The target is NusB, a transcription antitermination protein, from Candidatus Lambdaproteobacteria. Its site is a largely helical surface, with adjoining loops, where hydrophobic side chains lie beside polar and charged ones.

Target sequence: MPQLDRRQARTLAFLCQYQRQRLPGIAPAEEMLMSSTRIKPKNLEFAQNLLATVLSRQEEIDRLIQKHSSNWKQSRLLEPLNALLRVSIAELLAVEEVDDKVVFNEAIEICRAYVGEKSIKLLNGILHAVSQEVRSD

Starting nanobody, numbered sequentially like the target rather than by an antibody scheme: QVQLVESGGGLVQAGGSLRLSCAASGSISGLLFMGWYRQAPGKQRELVAAIIDETLTLYADSVKGRFTLSRDNAKNTVYLQMNSLKPEDTAVYYCNVLPKEGYWGQGTQVTVSS

A model of the two together, with the target as the first chain:
Amino acid sequence: MPQLDRRQARTLAFLCQYQRQRLPGIAPAEEMLMSSTRIKPKNLEFAQNLLATVLSRQEEIDRLIQKHSSNWKQSRLLEPLNALLRVSIAELLAVEEVDDKVVFNEAIEICRAYVGEKSIKLLNGILHAVSQEVRSD
Amino acid sequence: QVQLVESGGGLVQAGGSLRLSCAASGSISGLLFMGWYRQAPGKQRELVAAIIDETLTLYADSVKGRFTLSRDNAKNTVYLQMNSLKPEDTAVYYCNVLPKEGYWGQGTQVTVSS
């Protein structure tokens, strides 16, 4: 497996989640990632942890998305936007040591590249509201 | 809407080489995912090589060191160079990209004889 930085790991997690939503069963890239028997780079485990968290806490994550989606039903959100929200919220829930502003900024960059500029405001609004709920003082 | 056409398959002796092409009807710049899959008779379709985020290239352990994925954005084409072919590589090979309406083409048959 090639060396990953954290941004690449988040992008990989986003891809795998998007494939999960489009295909039955295990996403092909996720299957390739999971089949490795070698000692894995630290950031590969980070991506795997995000994906596992989406799966194990999907009902909670989807509830949070729907709660904070203003006038939009989650089923009406673009499919890649839902995938990005799921992975990003999984990070907010499961990776407490990462500053939520880092999660927001990284999600915005993925959104700009692969979802669309027009989704950034909605993405950022949902993530900020979810963070206030789950990472509150 | 991007359509994909696979080509370059054929019959080859073990140890030989083939280069597969995946020609796209539209731009392949900025795509999240471009991958080659294969499916042998009676087996599930498996991903064998992928470019992710234009920078990360992954290979299945079964093909590492033998297969090389590349692309030509000017021609909107992705290539799979397959060297040191083995009978176990016999399959129909497909390409796919994301984001895209995810349907599969006809694929291209690769048959490796001993």

At the outset, binder Leu32 in CDR1 rests against target Phe14, Leu15 and Tyr114. CDR2 and CDR3 add nearby contacts, and framework Leu47 covers target Pro28, Ala29 and Met32. Every verdict on binding, like every structure here, is computed rather than measured.

## Design 1: All three loops

Replacing binder Leu32 to Ile, Asp53 to Trp, Leu58 to Phe and Leu98 to Tyr is predicted to destabilize the complex greatly. No reliable pose emerges. Three new aromatic rings may crowd the interface, but no single replacement can be blamed. The starting nanobody remains the working design.

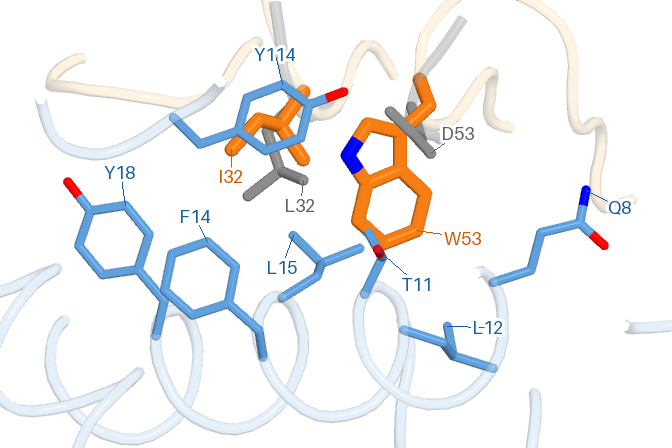
Leu32 to Ile and Asp53 to Trp, overlaid on the earlier pose near target Leu15 and Tyr114, with old side chains gray, new ones orange and target residues blue. These views use one predicted model apiece and draw its polar contacts as dashes; the discussion ignores those that don't recur across predictions.

## Design 2: CDR3

Together, Leu98 to Ile, Pro99 to Ser, Lys100 to Ser and Gly102 to Asp seem to help predicted binding. Ile98 keeps the contact with target Gln19 and adds Tyr18, while the serines only graze the target. Where glycine brushed target Arg22, Asp102 forms a salt bridge with it and lies against Tyr18. This charge pairing plausibly contributes, and all four replacements enter the working design.

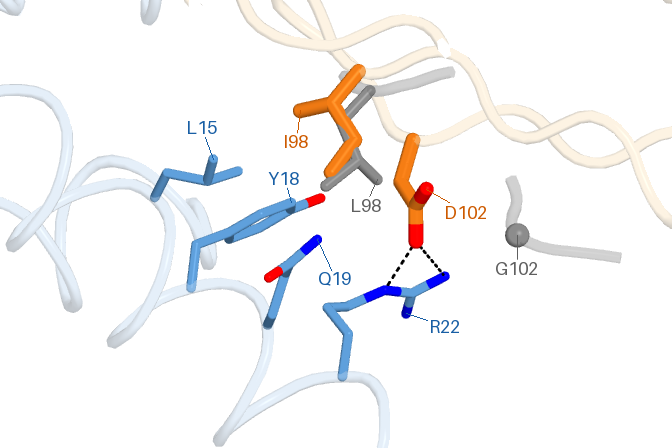
Leu98 to Ile and Gly102 to Asp beside target Tyr18, Gln19 and Arg22.

## Design 3: Two tryptophans

Against the working design, the variant with Leu58 to Trp and Ser100 to Trp loses heavily on predicted affinity. Position 58 keeps target Met32 but gives up Leu33, and Trp100 reaches target Gly116. The pose shifts, perhaps to accommodate the bulky rings.

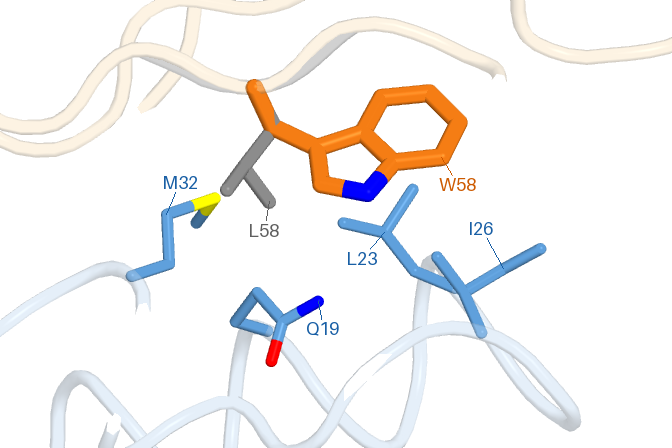
Leu58 to Trp with target Ile26 and Met32, the old binder overlaid on the new pose.

## Design 4: Polar and smaller side chains

In predicted binding, combining Leu31 to Asn, Phe33 to Asn, Asp53 to Gly and Ile98 to Val is a large step backward. The variant cannot be placed reliably. Likely costs include removing the ring that covered target Leu15 and the carboxylate beside target Tyr114.

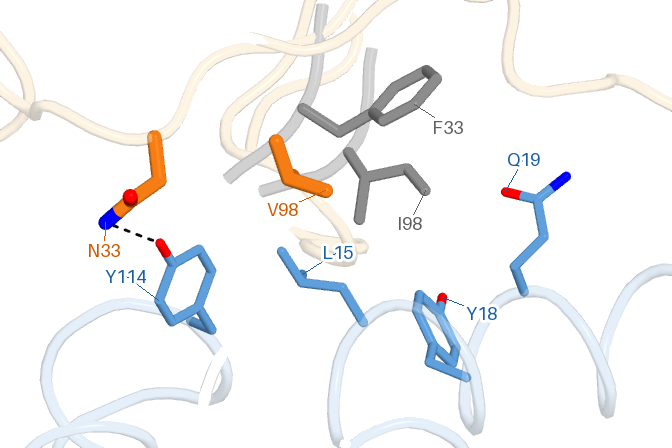
Ile98 to Val and Phe33 to Asn near target Leu15, Tyr18 and Gln19.

## Design 5: Serine at 56

Leu56 to Ser severely destabilizes the modelled complex. The leucine lay against target Leu12 and Ile39, and with serine no dependable pose remains. A short polar side chain probably cannot cover this hydrophobic patch.

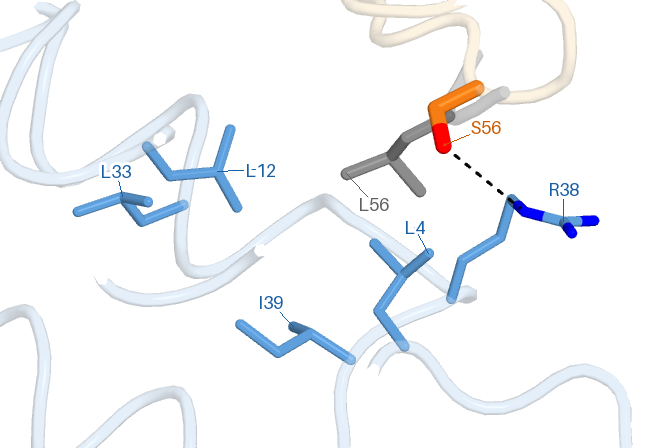
Leu56 to Ser near target Leu12 and Ile39.

## Design 6: Valine at 58

Leu58 to Val appears to help predicted binding and is carried forward. Both side chains meet target Met32 and Leu33, so the contacts alone do not explain the gain. The shorter valine may fit the space with less strain.

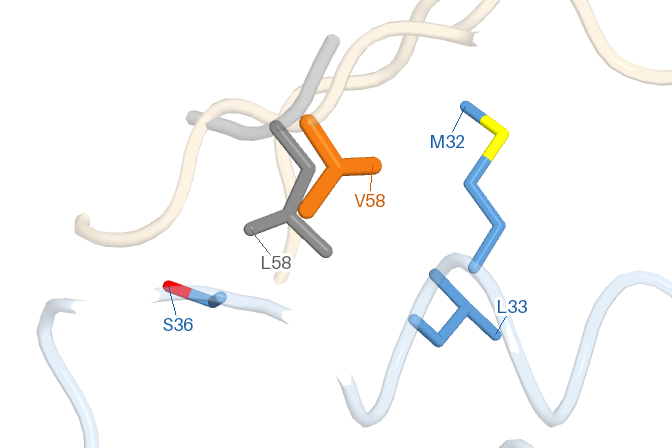
Leu58 to Val beside target Met32 and Leu33.

## Design 7: Glutamate at 98

The Ile98 to Glu variant falls far behind the working design on predicted affinity. Isoleucine rested on target Tyr18 and Gln19. Glutamate hydrogen-bonds to target Tyr18, meets Pro80 and forms a salt bridge with Arg22, but in a different pose. These new bonds apparently fail to repay the rearrangement or the cost of taking a charge out of water.

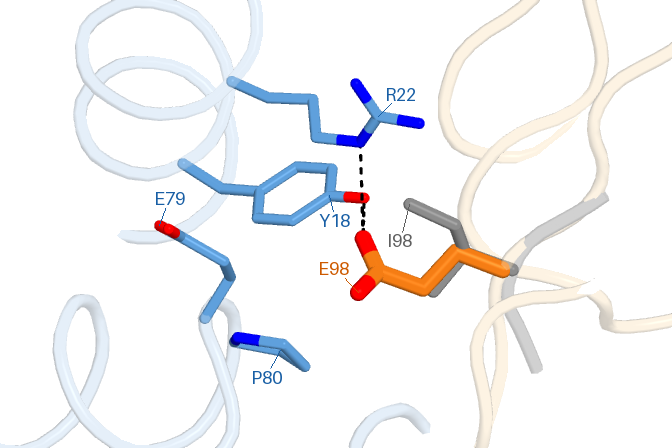
Ile98 to Glu with target Tyr18, Arg22 and Pro80, the old binder overlaid on the new pose.

## Design 8: Three charges and a glycine

Combining Leu56 to Asp, Val58 to Gly, Ile98 to Glu and Ser99 to Arg is a major setback for predicted binding. No credible pose results. The variant removes the hydrophobic side chains that covered target Met32, Leu33 and Tyr18, which probably matters, although the effects cannot be separated.

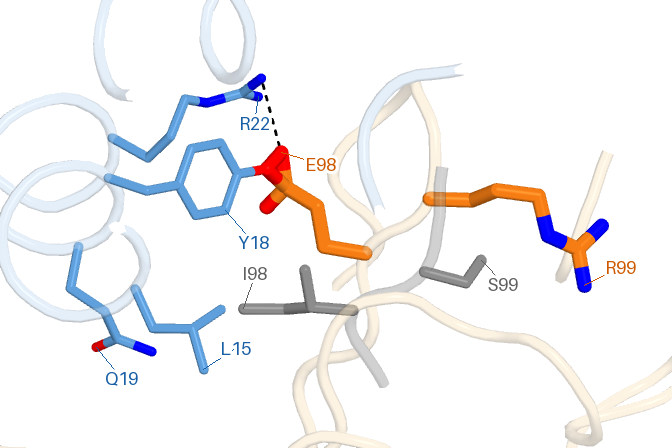
Ile98 to Glu and Ser99 to Arg near target Tyr18, Gln19 and Arg22.

## Design 9: Replacing two acids

Asp53 to Leu with Glu101 to Gly stabilizes the modelled complex, and both join the working design. Position 53 trades a hydrogen bond to target Tyr114 for packing against Gln8 and Thr11, polar residues that also offer carbon surface. Position 101 has no lasting contact before or after, so leucine is the likelier contributor, though framework contacts around target Leu23 and Ile26 also rearrange.

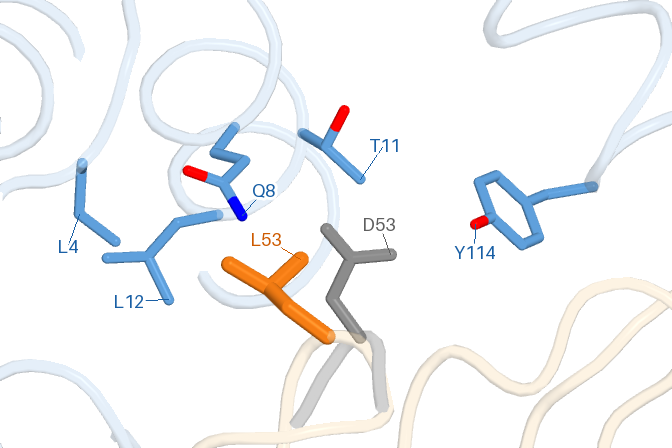
Asp53 to Leu among target Gln8, Thr11 and Tyr114.

## Design 10: Positions 32 and 102

Leu32 to Asp with Asp102 to Thr seems to hurt predicted binding badly. No trustworthy pose is found. The first replacement puts a charge where leucine met target Phe14, Leu15 and Tyr114, and the second removes the charge paired with target Arg22. Either could be responsible.

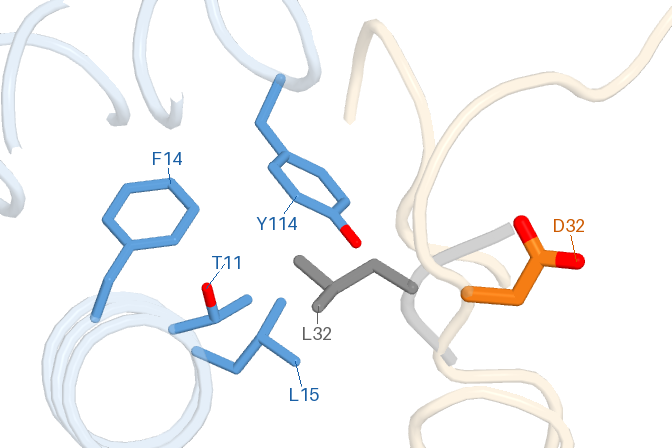
Leu32 to Asp near target Phe14, Leu15 and Tyr114.

## Design 11: Close relatives in CDR1

Against the working design, Leu32 to Ile with Phe33 to Tyr loses by a wide margin on computed affinity. Ile32 retains leucine's partners, but Tyr33 leaves target Leu15 and only brushes Gln19. Framework packing on target Leu23, Gly25 and Ile26 also disappears. The added hydroxyl may suit this patch poorly, though isoleucine's branching could matter too.

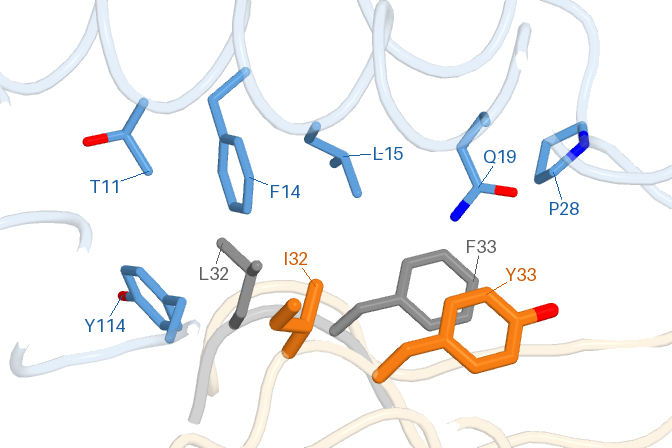
Leu32 to Ile and Phe33 to Tyr with target Phe14, Leu15 and Gln19.

## Design 12: Shorter side chains in CDR2

For predicted binding, Ile52 to Val with Leu53 to Gly is a long step back. Position 52 moves from target Ala29 and Leu33 to Leu15, while glycine loses the contacts with target Gln8 and Thr11. Less buried surface and a more flexible loop are plausible causes.

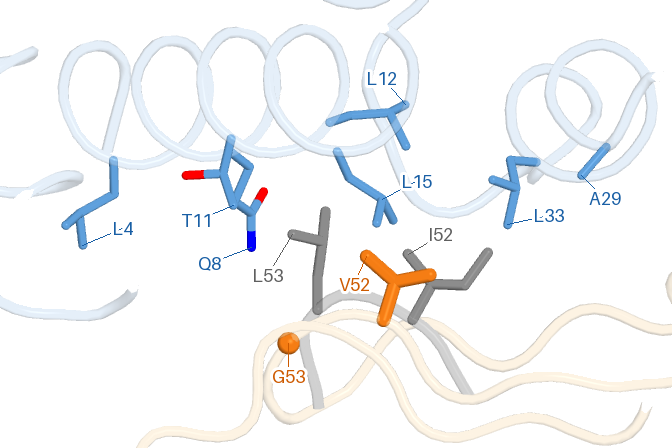
Ile52 to Val and Leu53 to Gly near target Gln8, Thr11, Ala29 and Leu33.

## Design 13: Positions 31 and 58

Leu31 to Phe with Val58 to Ala is predicted to stabilize the complex, and this becomes the working design. Phe31 grazes target Tyr114, where leucine had no lasting contact. Ala58 keeps target Met32 but releases Leu33, and binder Phe33 gains target Ala29. The smaller residue may let its neighbours settle, but neither replacement is tested alone.

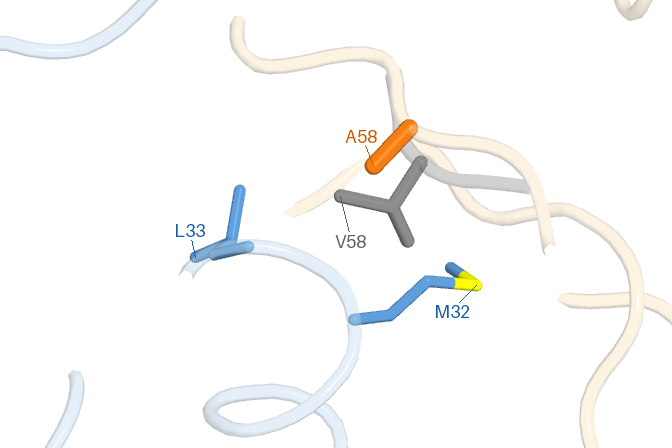
Val58 to Ala beside target Met32 and Leu33.

## Design 14: Exchanging isomers

Leu56 to Ile with Ile98 to Leu appears to hurt predicted binding. Position 56 loses target Ile39. Leu98 still meets target Tyr18, but binder Asp102 loses its packing and hydrogen bond there. New hydrogen bonds to target Tyr114 seemingly do not compensate, suggesting that branching matters even at equal size.

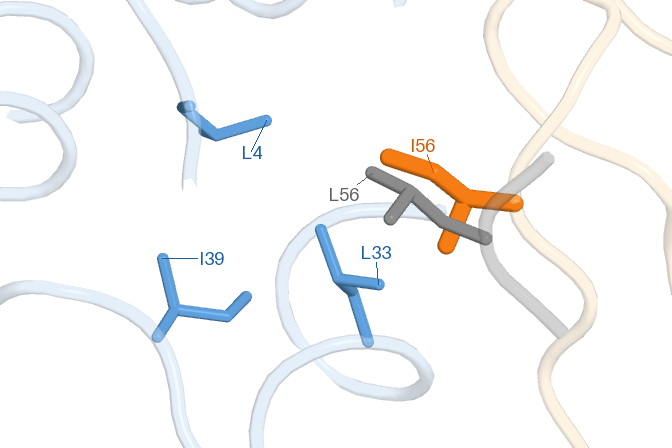
Leu56 to Ile near target Leu33 and Ile39.

## Design 15: Aromatic rings at 32 and 53

The variant with Leu32 to Phe and Leu53 to Trp trails far behind the working design on predicted affinity. Both positions keep their partners, and Phe32 adds target Thr11. However, binder Phe33 and Ile52 both lose target Ala29, so the larger rings may disturb the fit nearby.

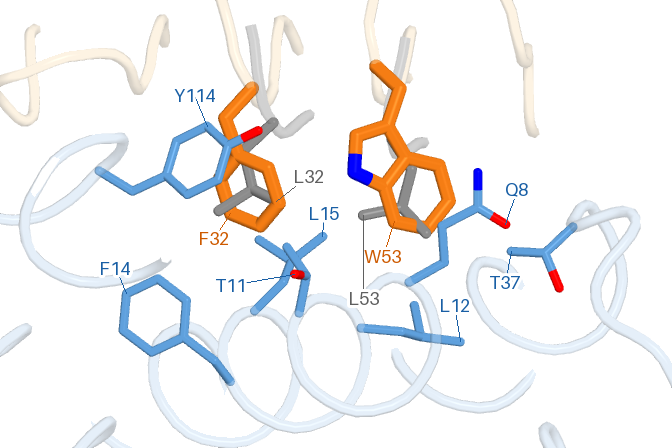
Leu32 to Phe and Leu53 to Trp among target Gln8, Thr11, Phe14 and Leu15.

## Design 16: Isoleucine at 59

In predicted binding, Tyr59 to Ile is neither a clear gain nor a loss, and it is not kept. Tyrosine skimmed target Met32 and Ser35, whereas the replacement makes a backbone hydrogen bond with Ser36. Other binder residues gain target Gln19 and lose Ala29, changes that may cancel.

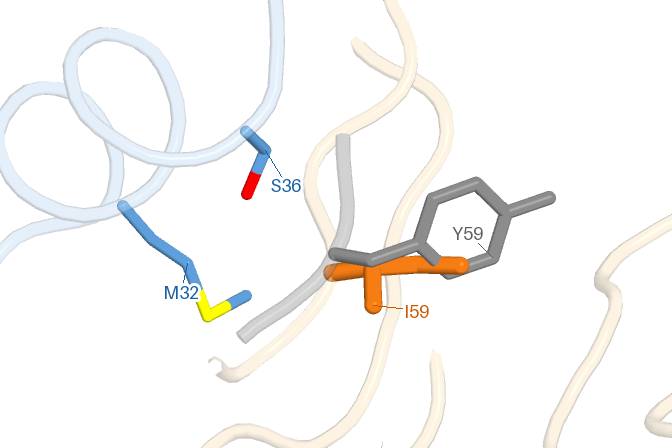
Tyr59 to Ile near target Met32 and Ser36.

## Design 17: CDR2 and CDR3 together

Combining Thr55 to Asp, Ala58 to Ile, Ile98 to Leu and Asp102 to Ala destabilizes the modelled complex. Asp55 brushes target Arg38, while Ile58 and Leu98 add target Leu33 and Gln19, respectively. Ala102 still touches target Arg22, but cannot form the salt bridge or the hydrogen bond to Tyr18. That loss may outweigh the added packing.

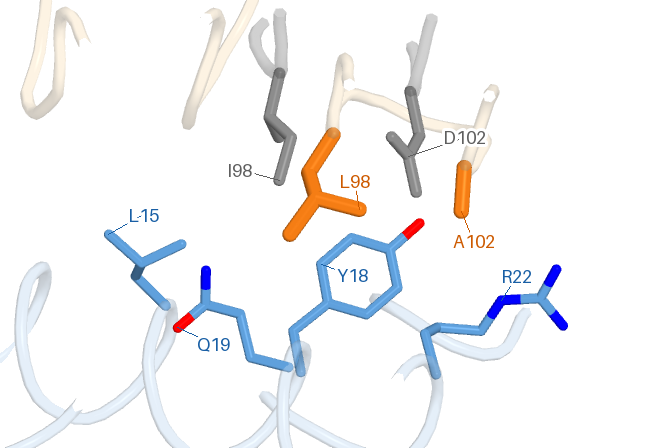
Ile98 to Leu and Asp102 to Ala beside target Tyr18, Gln19 and Arg22.

## What the target favors

Design 13 is the best overall, with predicted binding far stronger than at the start and a confidently modelled interface.

Final sequence: QVQLVESGGGLVQAGGSLRLSCAASGSISGFLFMGWYRQAPGKQRELVAAIILETLTAYADSVKGRFTLSRDNAKNTVYLQMNSLKPEDTAVYYCNVISSGDYWGQGTQVTVSS

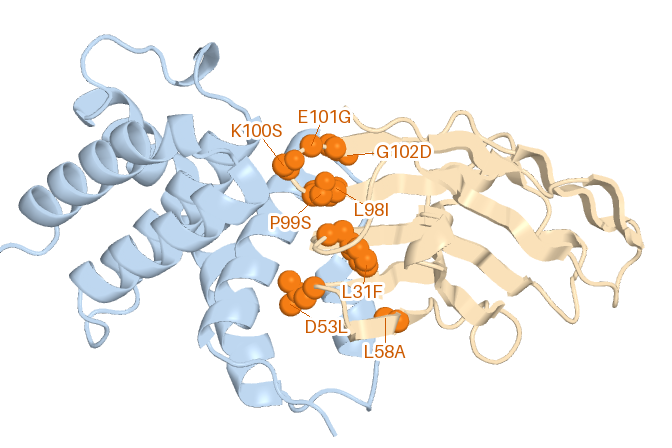
The final complex, with the target pale blue, the binder pale orange and side chains that differ from the start as orange spheres.

The predictions favor a mostly hydrophobic binder surface. In CDR1, Leu32 fits target Phe14, Leu15 and Tyr114, while Phe33 covers target Leu15 and Ala29. CDR2 is best served by medium aliphatic side chains: Ile52 on target Ala29 and Leu33, Leu53 on target Gln8 and Thr11, and Leu56 on target Ile39. A small residue suits position 58, beside target Met32.

In CDR3, the models favor Ile98 against target Tyr18 and an aspartate at 102 that bonds to both Tyr18 and Arg22. Framework Tyr37, Gln44 and Trp104 support the target loop from Leu23 to Ile26.

The predictions argue against serine at binder position 56 and glutamate at 98. Less certainly, because these replacements came in groups, they also disfavor aromatic bulk at 32, 53 and 58, added polarity at 32 and 33, glycine at 53, and removal of the charge at 102.